# Designing a Minibinder against GldH, Change by Change

The target is the gliding motility lipoprotein GldH from Prevotellaceae, and the binder is a 94-residue minibinder.

Target sequence: MTAVRRTIYILLAVMSLTMALTACDKAVVHDEFKPTPIEGWEKNDTMVYAVKRLARGGVYRQEVGLRITREFPFTGVSLLVERIVEPGHKVFADTLNCRLYDDEGNVKGRGVSLFQYNFILSDVEMQKGDSLNVRIRHLMKREILPGISDIGFRLEAR

Starting binder sequence: GPYDDGNNLLVIILKKKNDKGEREATVKLPDGTVVPATATADDDSVSITITATGKTIKIPISKLPDNADYFLEALEDDDDPDDDDRPVLFIRLQ

The two are predicted to dock like this:
Amino acid sequence: MTAVRRTIYILLAVMSLTMALTACDKAVVHDEFKPTPIEGWEKNDTMVYAVKRLARGGVYRQEVGLRITREFPFTGVSLLVERIVEPGHKVFADTLNCRLYDDEGNVKGRGVSLFQYNFILSDVEMQKGDSLNVRIRHLMKREILPGISDIGFRLEAR
Amino acid sequence: GPYDDGNNLLVIILKKKNDKGEREATVKLPDGTVVPATATADDDSVSITITATGKTIKIPISKLPDNADYFLEALEDDDDPDDDDRPVLFIRLQ
Repeated sequence: MTAVRRTIYILLAVMSLTMALTACDKAVVHDEFKPTPIEGWEKNDTMVYAVKRLARGGVYRQEVGLRITREFPFTGVSLLVERIVEPGHKVFADTLNCRLYDDEGNVKGRGVSLFQYNFILSDVEMQKGDSLNVRIRHLMKREILPGISDIGFRLEAR
Repeated sequence: GPYDDGNNLLVIILKKKNDKGEREATVKLPDGTVVPATATADDDSVSITITATGKTIKIPISKLPDNADYFLEALEDDDDPDDDDRPVLFIRLQ
């Protein structure tokens, strides 16, 4: 085995790894968390996410992220997730029921003192050049909701 | 357990009222055991009575965490919580 062959194999391995990392970066087109006020998240305080025009058409996975603390006083939270797709002004609205603690009080998220959750909303077919305006608000009976530090929206090509 | 990670955590999840009008609860004890209970409150404390033993855990209101107002309000409410968003309280006992 010559040193030239070994060098070629190493270069091919590095190139393959680089391409894989670049492909992963291009798959996620939006991943943004917004903080809530310290006093709590008001029912009519809509979180808005502007997703720029897509470079590629295809199937995209829509996810909602939550970061909560143990101050969150309920086993779950209900969210209204509205999306407006341009061009064409296509409106989609879904209620997302997020289970945060199981019936035994176990945290279902990842973390120690700040727990992160990701909830799959749906997969959707999008066209090249489509943009999205995403609006998220809570549907709990209470006006002010404590214990949610951040709310996120993620869009990833499948 | 004996670790420094805060194993002295009591978790209380409120449920519907039973036929006697008592607020049912699920309680996770610090040892991880999950047991049925009832929950009541007076001006001074919250009382958690374990259904199987009748043993009562009494927690002074002054020792409750800052978010306890939601729990206390739910405990006094005549309405039952929805299954999907039941009130929960985490209490560190030490």

The structures and the changes in binding described here are all computed; none has been measured in a laboratory.

## Step 1: leucine for Val34, glycine for Asn67, glycine for Arg86

This step puts leucine in place of Val34, glycine in place of Asn67 and glycine in place of Arg86. In the starting design, Val34 lies against target Glu104. The Asn67 side chain hydrogen-bonds to the backbone of target Glu71, and Arg86 uses its own backbone to hold target Thr75.

Swapped into the working design, the three changes are predicted to impair binding severely, so the design stays as it was. The model finds no reliable placement for the variant, and new contacts cannot be read. Glycine has no side chain to replace the Asn67 hydrogen bond, which probably hurts, but the three changes are not separated.

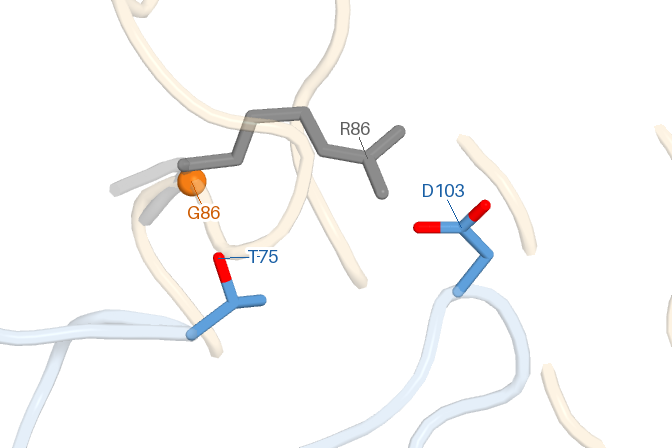
Glycine in place of Arg86, laid onto the earlier design's pose, near target Thr75 and Asp103; the old side chain is gray, the new one orange and the target blue. In every panel, a dashed line is a polar contact in that particular model; the text counts only contacts that most of the models share.

## Step 2: asparagine for Arg86, isoleucine for Val88

Here asparagine goes in place of Arg86 and isoleucine in place of Val88. Arg86 bonds to target Thr75 through its backbone. Val88 pairs backbone to backbone with target Pro73 and rests against Pro73, Phe74 and Tyr101.

The predicted effect of the pair on binding is positive, and both changes carry forward. Asn86 keeps the backbone bonds and now also touches Thr75 with its side chain. Ile88 keeps its contacts and adds Thr75. Nearby, the binder's Pro87 gains contact with Phe74, while a salt bridge from Asp82 to target Lys141 drops out of the model. Isoleucine's extra carbon probably helps to cover this greasy patch.

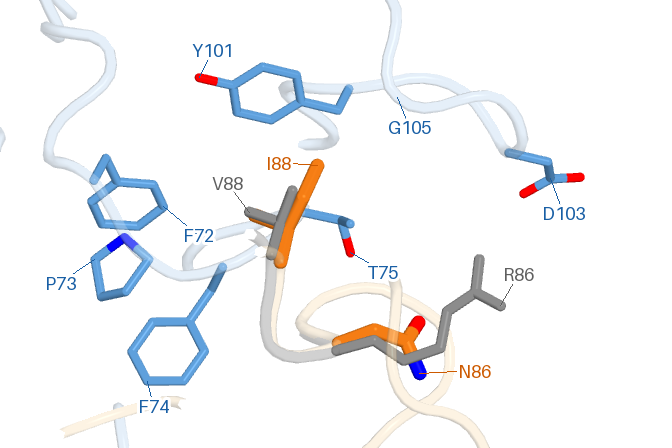
Isoleucine in place of Val88 and asparagine in place of Arg86, near target Pro73, Phe74, Thr75 and Tyr101.

## Step 3: glutamate for Ile13, tyrosine for Asp79, histidine for Asp84

The changes are glutamate in place of Ile13, tyrosine in place of Asp79 and histidine in place of Asp84. Ile13 sits against target Thr75, Asp79 only grazes Lys141, and Asp84 pairs backbone to backbone with Gly76.

The predicted consequence is greatly weakened binding, and the working design is unchanged. No dependable pose emerges, so the fate of each contact is unknown. One likely problem is Glu13, which brings a negative charge towards the target's acidic stretch, Asp102 to Glu104.

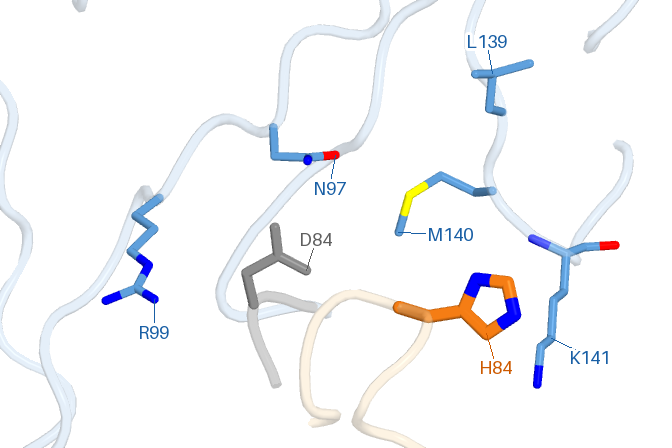
Histidine in place of Asp84, laid onto the earlier design's pose, near target Met140 and Lys141.

## Step 4: lysine for Glu76, serine for Asp84, glutamate for Asp85

This step places lysine at Glu76, serine at Asp84 and glutamate at Asp85. Glu76 has no steady contact with the target. Asp84 pairs with the backbone of target Gly76, and Asp85 lies against Met140.

Entry for this triple variant: an improved binder, by prediction. All three changes carry forward. Ser84 keeps its backbone pairing and adds a backbone hydrogen bond to Thr75. The Glu85 side chain reaches Gly76 as well as Met140, and hydrogen-bonds to both the backbone and the side chain of Ser78. Asn86 loses its side-chain contact with Thr75. Glutamate is one carbon longer than aspartate, which plausibly explains the added reach.

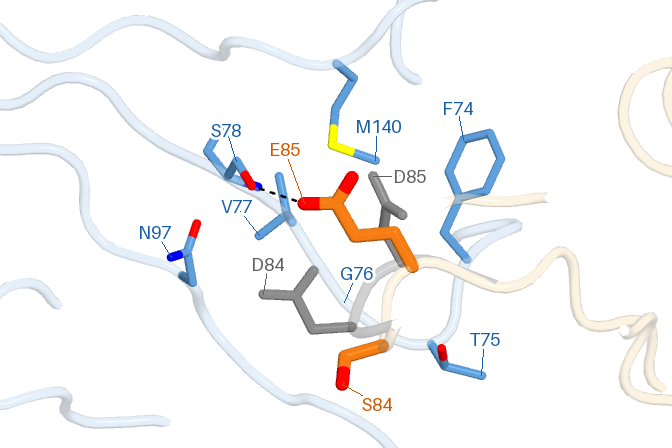
Glutamate in place of Asp85 and serine in place of Asp84, near target Thr75, Gly76, Ser78 and Met140.

## Step 5: proline for Gly6, glutamate for Asp19, phenylalanine for Leu29

Proline replaces Gly6, glutamate replaces Asp19 and phenylalanine replaces Leu29. None of the three old residues holds a steady contact with the target.

Swapped into the working design, the trio is not predicted to alter binding appreciably, and it is not kept. The new residues also stay clear of the target, which fits the flat result. The one gain is a hydrogen bond from the backbone of Tyr3 to target Arg70.

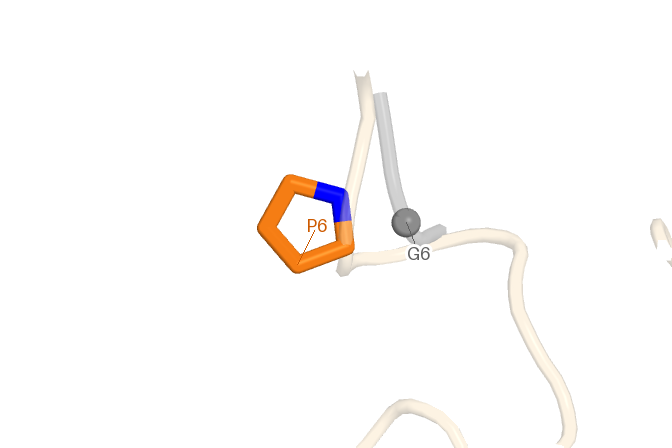
Proline in place of Gly6, with no target residue close enough to be drawn.

## Step 6: phenylalanine for Tyr3, leucine for Asp82, tyrosine for Phe90

Phenylalanine goes in place of Tyr3, leucine in place of Asp82 and tyrosine in place of Phe90. In the working design, Tyr3 has no steady contact, Asp82 again forms its salt bridge with target Lys141, and Phe90 lies against Tyr101.

The predicted effect on binding is strongly negative, and the design stays put. Phe3 does gain Arg70, and the Tyr90 side chain hydrogen-bonds to the backbone of Gly105. Against that, Leu82 touches nothing, Phe90's contact with Tyr101 is gone, and Asn67 and Glu85 each lose some of their contacts. Uncharged leucine cannot replace the salt bridge, a probable part of the cost.

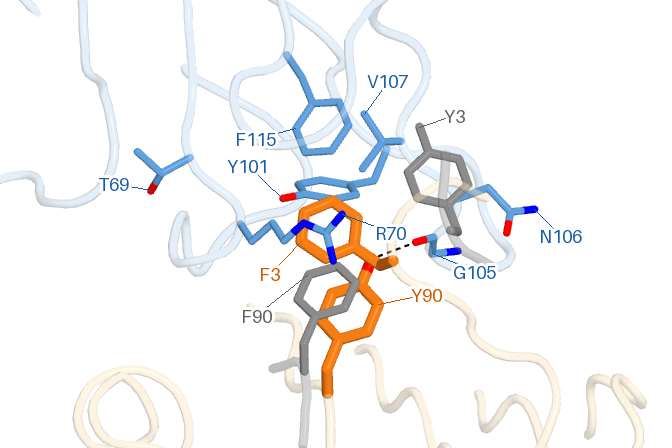
Tyrosine in place of Phe90 and phenylalanine in place of Tyr3, near target Arg70, Tyr101 and Gly105.

## Step 7: leucine for Glu73, glycine for Ala74, aspartate for Glu85

The changes are leucine in place of Glu73, glycine in place of Ala74 and aspartate in place of Glu85. Glu73 forms a salt bridge with target Arg142, which Ala74 only brushes. Glu85 holds Gly76, Ser78 and Met140.

The predicted consequence is weakened binding, and none of the three is kept. Leu73 still lies against Arg142 but without the salt bridge. Asp85 touches Phe74 and Met140 and loses both hydrogen bonds to Ser78. A few new contacts appear nearby, including Tyr70 with Phe74, without making up the difference. The loss of charge pairing at position 73 and of reach at position 85 are both plausible causes.

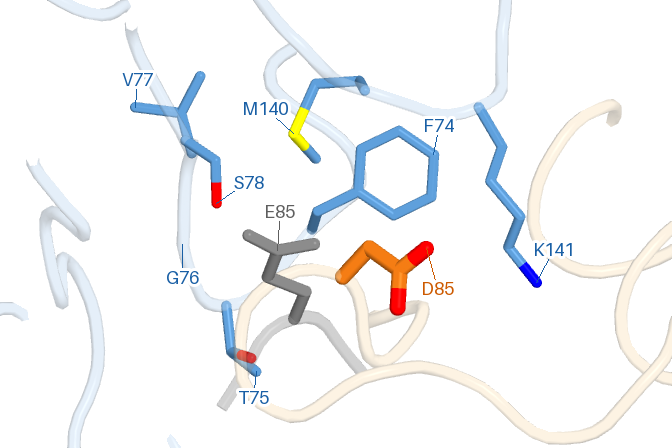
Aspartate in place of Glu85, near target Phe74, Gly76, Ser78 and Met140.

## Step 8: proline for Gly6, serine for Ala41

Proline again replaces Gly6, this time alongside serine in place of Ala41. Neither old residue steadily touches the target.

Entry for this double variant: an equivalent binder, by prediction. The working design is retained. Neither new residue gains a contact, as might be expected of positions away from the interface.

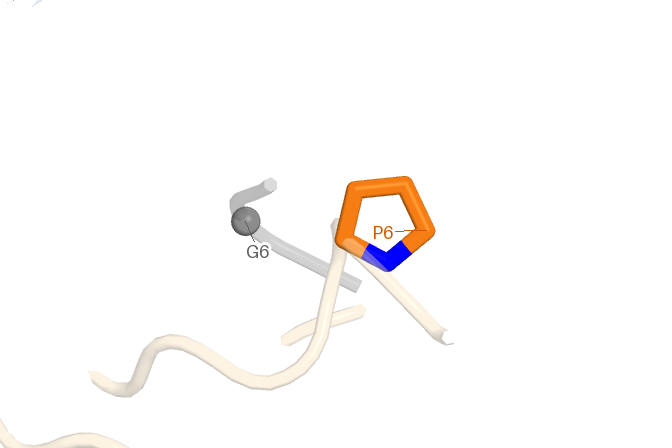
Proline in place of Gly6, with the old binder laid onto the new pose and no target residue close enough to be drawn.

## Step 9: isoleucine for Leu10, serine for Ile13, arginine for Asn86

Isoleucine goes in place of Leu10, serine in place of Ile13 and arginine in place of Asn86. Leu10 has no steady target contact, Ile13 rests on target Thr75, and Asn86 bonds to Thr75 through its backbone.

Swapped into the working design, these changes are predicted to impair binding badly, and they are dropped. Ser13 touches nothing. Arg86 keeps the backbone pairing and lies against Thr75, but loses its other backbone hydrogen bond. Ser84 and Glu85 also lose contacts, though Asp83 gains a backbone bond to Thr75. Serine is small and polar, so it probably cannot replace isoleucine's greasy contact.

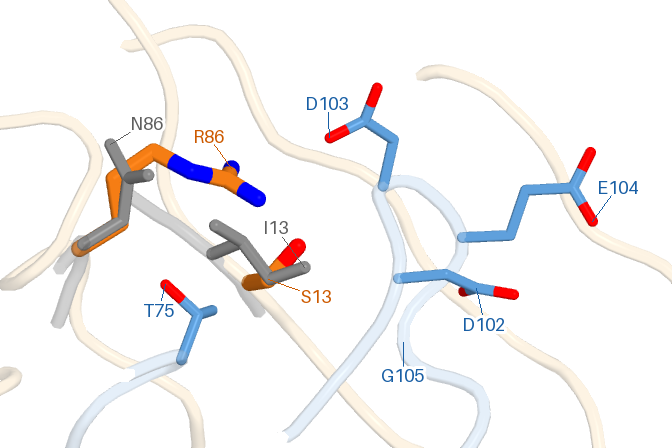
Arginine in place of Asn86 and serine in place of Ile13, near target Thr75, Asp103 and Glu104.

## Step 10: isoleucine for Lys15, glutamate for Lys28, proline for Glu73

This step puts isoleucine in place of Lys15, glutamate in place of Lys28 and proline in place of Glu73. Lys15 skims target Asp103, Lys28 hydrogen-bonds to Asn106, and Glu73 pairs with Arg142.

The predicted effect on binding is strongly negative, and the working design stands. The variant has no pose firm enough to interpret. Together the changes remove two positive charges near the target's acidic stretch and the negative partner of Arg142, a likely electrostatic penalty.

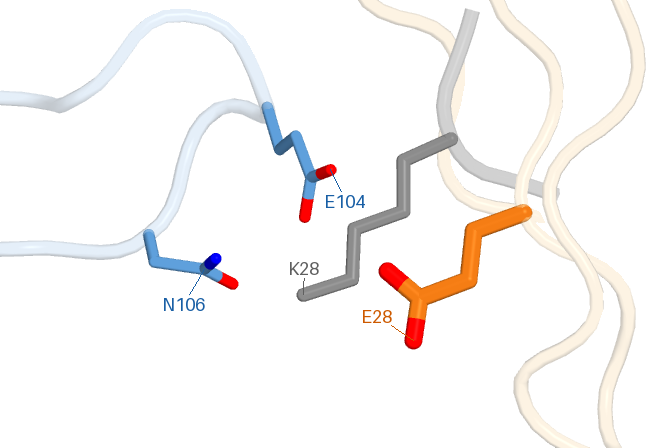
Glutamate in place of Lys28, laid onto the earlier design's pose, near target Glu104 and Asn106.

## Step 11: phenylalanine for Lys28, isoleucine for Glu73

Phenylalanine now replaces Lys28, and isoleucine replaces Glu73. The contacts at stake are the same: Lys28 with target Asn106, and Glu73 with Arg142.

The predicted consequence is much weaker binding, and neither change is kept. Again the model offers no trustworthy pose. Neither hydrophobic side chain can make the polar contact it replaces, which probably matters, though the pair does not show which loss costs more.

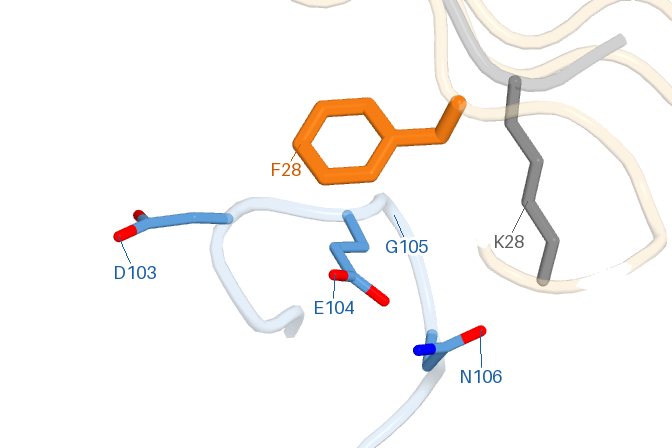
Phenylalanine in place of Lys28, laid onto the earlier design's pose, near target Glu104, Gly105 and Asn106.

## Step 12: methionine for Ile13, isoleucine for Thr38, leucine for Phe71

Methionine goes in place of Ile13, isoleucine in place of Thr38 and leucine in place of Phe71. Only Ile13 has a steady target contact, with Thr75.

Entry for this triple variant: an equivalent binder, by prediction. The design is not updated. Met13 reaches Asp103, Glu104 and Gly105 as well as Thr75. Elsewhere, Ser84 and Glu85 exchange some contacts for others. Methionine is long and hydrophobic, so it plausibly fills isoleucine's role, with gains and losses roughly balancing.

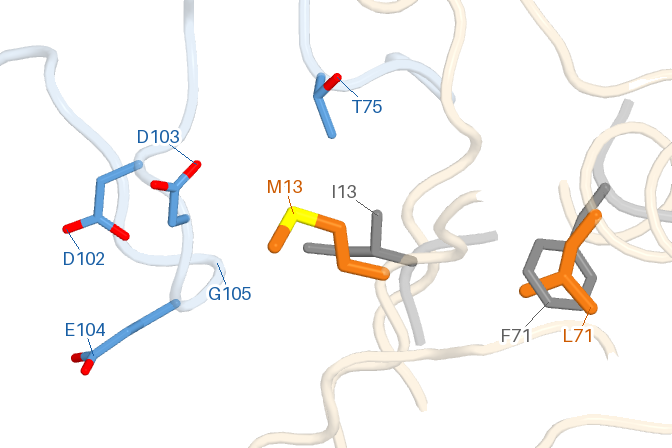
Methionine in place of Ile13 and leucine in place of Phe71, near target Thr75, Asp103, Glu104 and Gly105.

## Step 13: valine for Pro2, methionine for Ile13, valine for Ile88

Valine replaces Pro2, methionine replaces Ile13 and valine replaces Ile88. Pro2 is free of the target, Ile13 touches Thr75, and Ile88 covers Pro73, Phe74, Thr75 and Tyr101.

Swapped into the working design, the trio is predicted to impair binding severely, and it is discarded. Met13 touches Thr75, Tyr101 and Gly105. Val88 keeps its backbone pairing but loses Thr75, and Lys28 loses its bond to Asn106. Since Met13 is tolerated in Step 12, the smaller Val88 is a reasonable suspect, but Val2 is not ruled out.

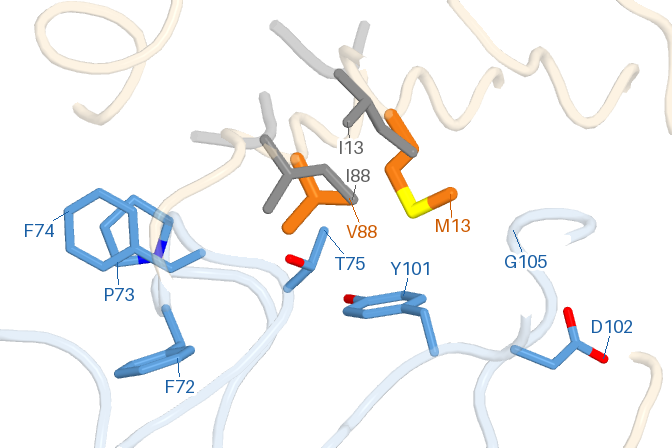
Valine in place of Ile88 and methionine in place of Ile13, near target Pro73, Phe74, Thr75 and Tyr101.

## Step 14: valine for Ile13, serine for Pro87

Valine goes in place of Ile13 and serine in place of Pro87. Ile13 lies against target Thr75, and Pro87 against Phe74.

The predicted effect on binding is neutral, and the working design remains. Val13 and Ser87 make only light contact with the target, and Glu85 loses Gly76 and both hydrogen bonds to Ser78. The contacts alone do not explain why so much can be lost at so little predicted cost.

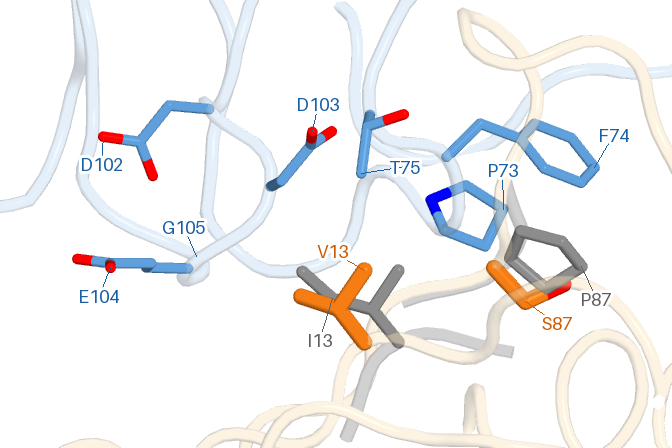
Valine in place of Ile13 and serine in place of Pro87, near target Phe74, Thr75, Asp103 and Glu104.

## Step 15: leucine for Ile48, valine for Thr56, histidine for Glu85

Leucine replaces Ile48, valine replaces Thr56 and histidine replaces Glu85. The first two positions have no steady target contact, while Glu85 holds Gly76, Ser78 and Met140.

The predicted consequence is strengthened binding, and all three changes carry forward. His85 touches Gly76, Val77 and Met140, and its side chain keeps one hydrogen bond to Ser78. Leu9 gains Arg70 and Asn86 regains Thr75, while Pro87 loses Phe74. Histidine's ring can both make contact and hydrogen-bond, which may suit this spot, but Leu48 and Val56 could contribute too.

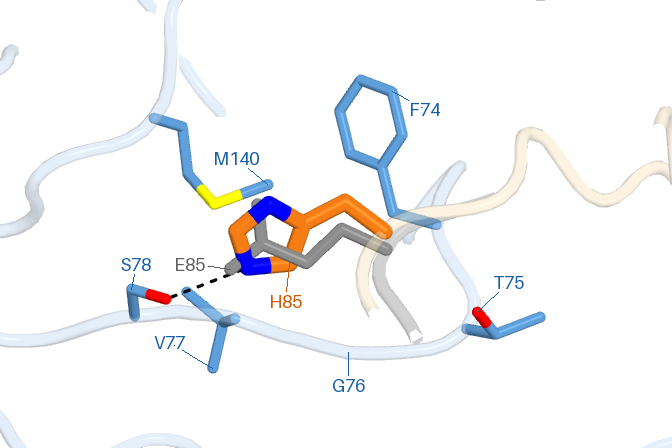
Histidine in place of Glu85, near target Gly76, Val77, Ser78 and Met140.

## Step 16: glutamate for Pro2, threonine for Tyr3, phenylalanine for Ile88

Glutamate goes in place of Pro2, threonine in place of Tyr3 and phenylalanine in place of Ile88. Only Ile88 has steady target contacts: Pro73, Phe74, Thr75 and Tyr101.

Entry for this triple variant: a badly impaired binder, by prediction. The working design is untouched. Phe88 keeps the backbone pairing and gains Gly105, but its side chain leaves Pro73, and Leu9 loses Arg70. The bulkier ring may fit less well here, though the other two changes remain possible causes.

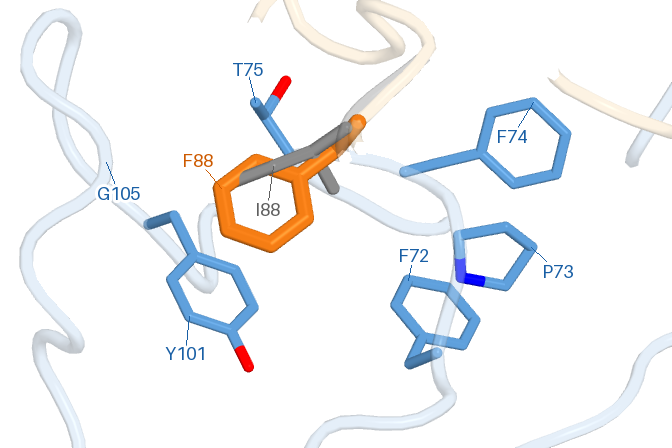
Phenylalanine in place of Ile88, near target Pro73, Phe74, Thr75, Tyr101 and Gly105.

## The best design

The best design is the one reached in Step 15. It differs from the start by leucine at 48, valine at 56, lysine at 76, serine at 84, histidine at 85, asparagine at 86 and isoleucine at 88, and its binding is predicted to be far better.

Final binder sequence: GPYDDGNNLLVIILKKKNDKGEREATVKLPDGTVVPATATADDDSVSLTITATGKVIKIPISKLPDNADYFLEALKDDDDPDDSHNPILFIRLQ

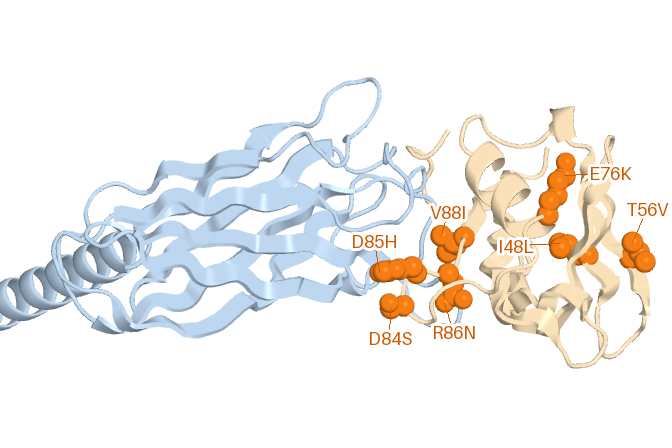
The whole final complex, with the target pale blue, the binder pale orange and the side chains that differ from the start shown as orange spheres.

## What this target wants from a binder

The predictions favor a medium-sized hydrophobic residue at position 88, against target Pro73, Phe74, Thr75 and Tyr101. Isoleucine does best; valine and phenylalanine both appear in variants that fall far behind, always with other changes. Position 13 also calls for a hydrophobic side chain near Thr75. Isoleucine, valine and methionine can all serve, whereas serine and glutamate appear only in poor variants.

Position 85 favors a side chain that reaches Ser78 and Met140. Glutamate and then histidine arrive with gains, and a return to aspartate comes with a loss. Beside it, serine at 84 and asparagine at 86 accompany improvements while their backbones hold Gly76 and Thr75.

Charge matters at the edges. Glutamate at 73 suits target Arg142, and its leucine, isoleucine and proline replacements all sit in weakened variants. Lysine at 28 suits Asn106 beside the acidic stretch. Asn67, which bonds to the backbone of Glu71, and Phe90, against Tyr101, are also best left alone on present evidence.

The things to avoid, then, are negative charge facing Asp102 to Glu104, loss of the negative charge facing Arg142, and either trimming or overfilling position 88. Most of these lessons come from changes made together, so single changes would be the fairest next test. Positions away from the target, such as 6, appear free to vary but offer little predicted gain.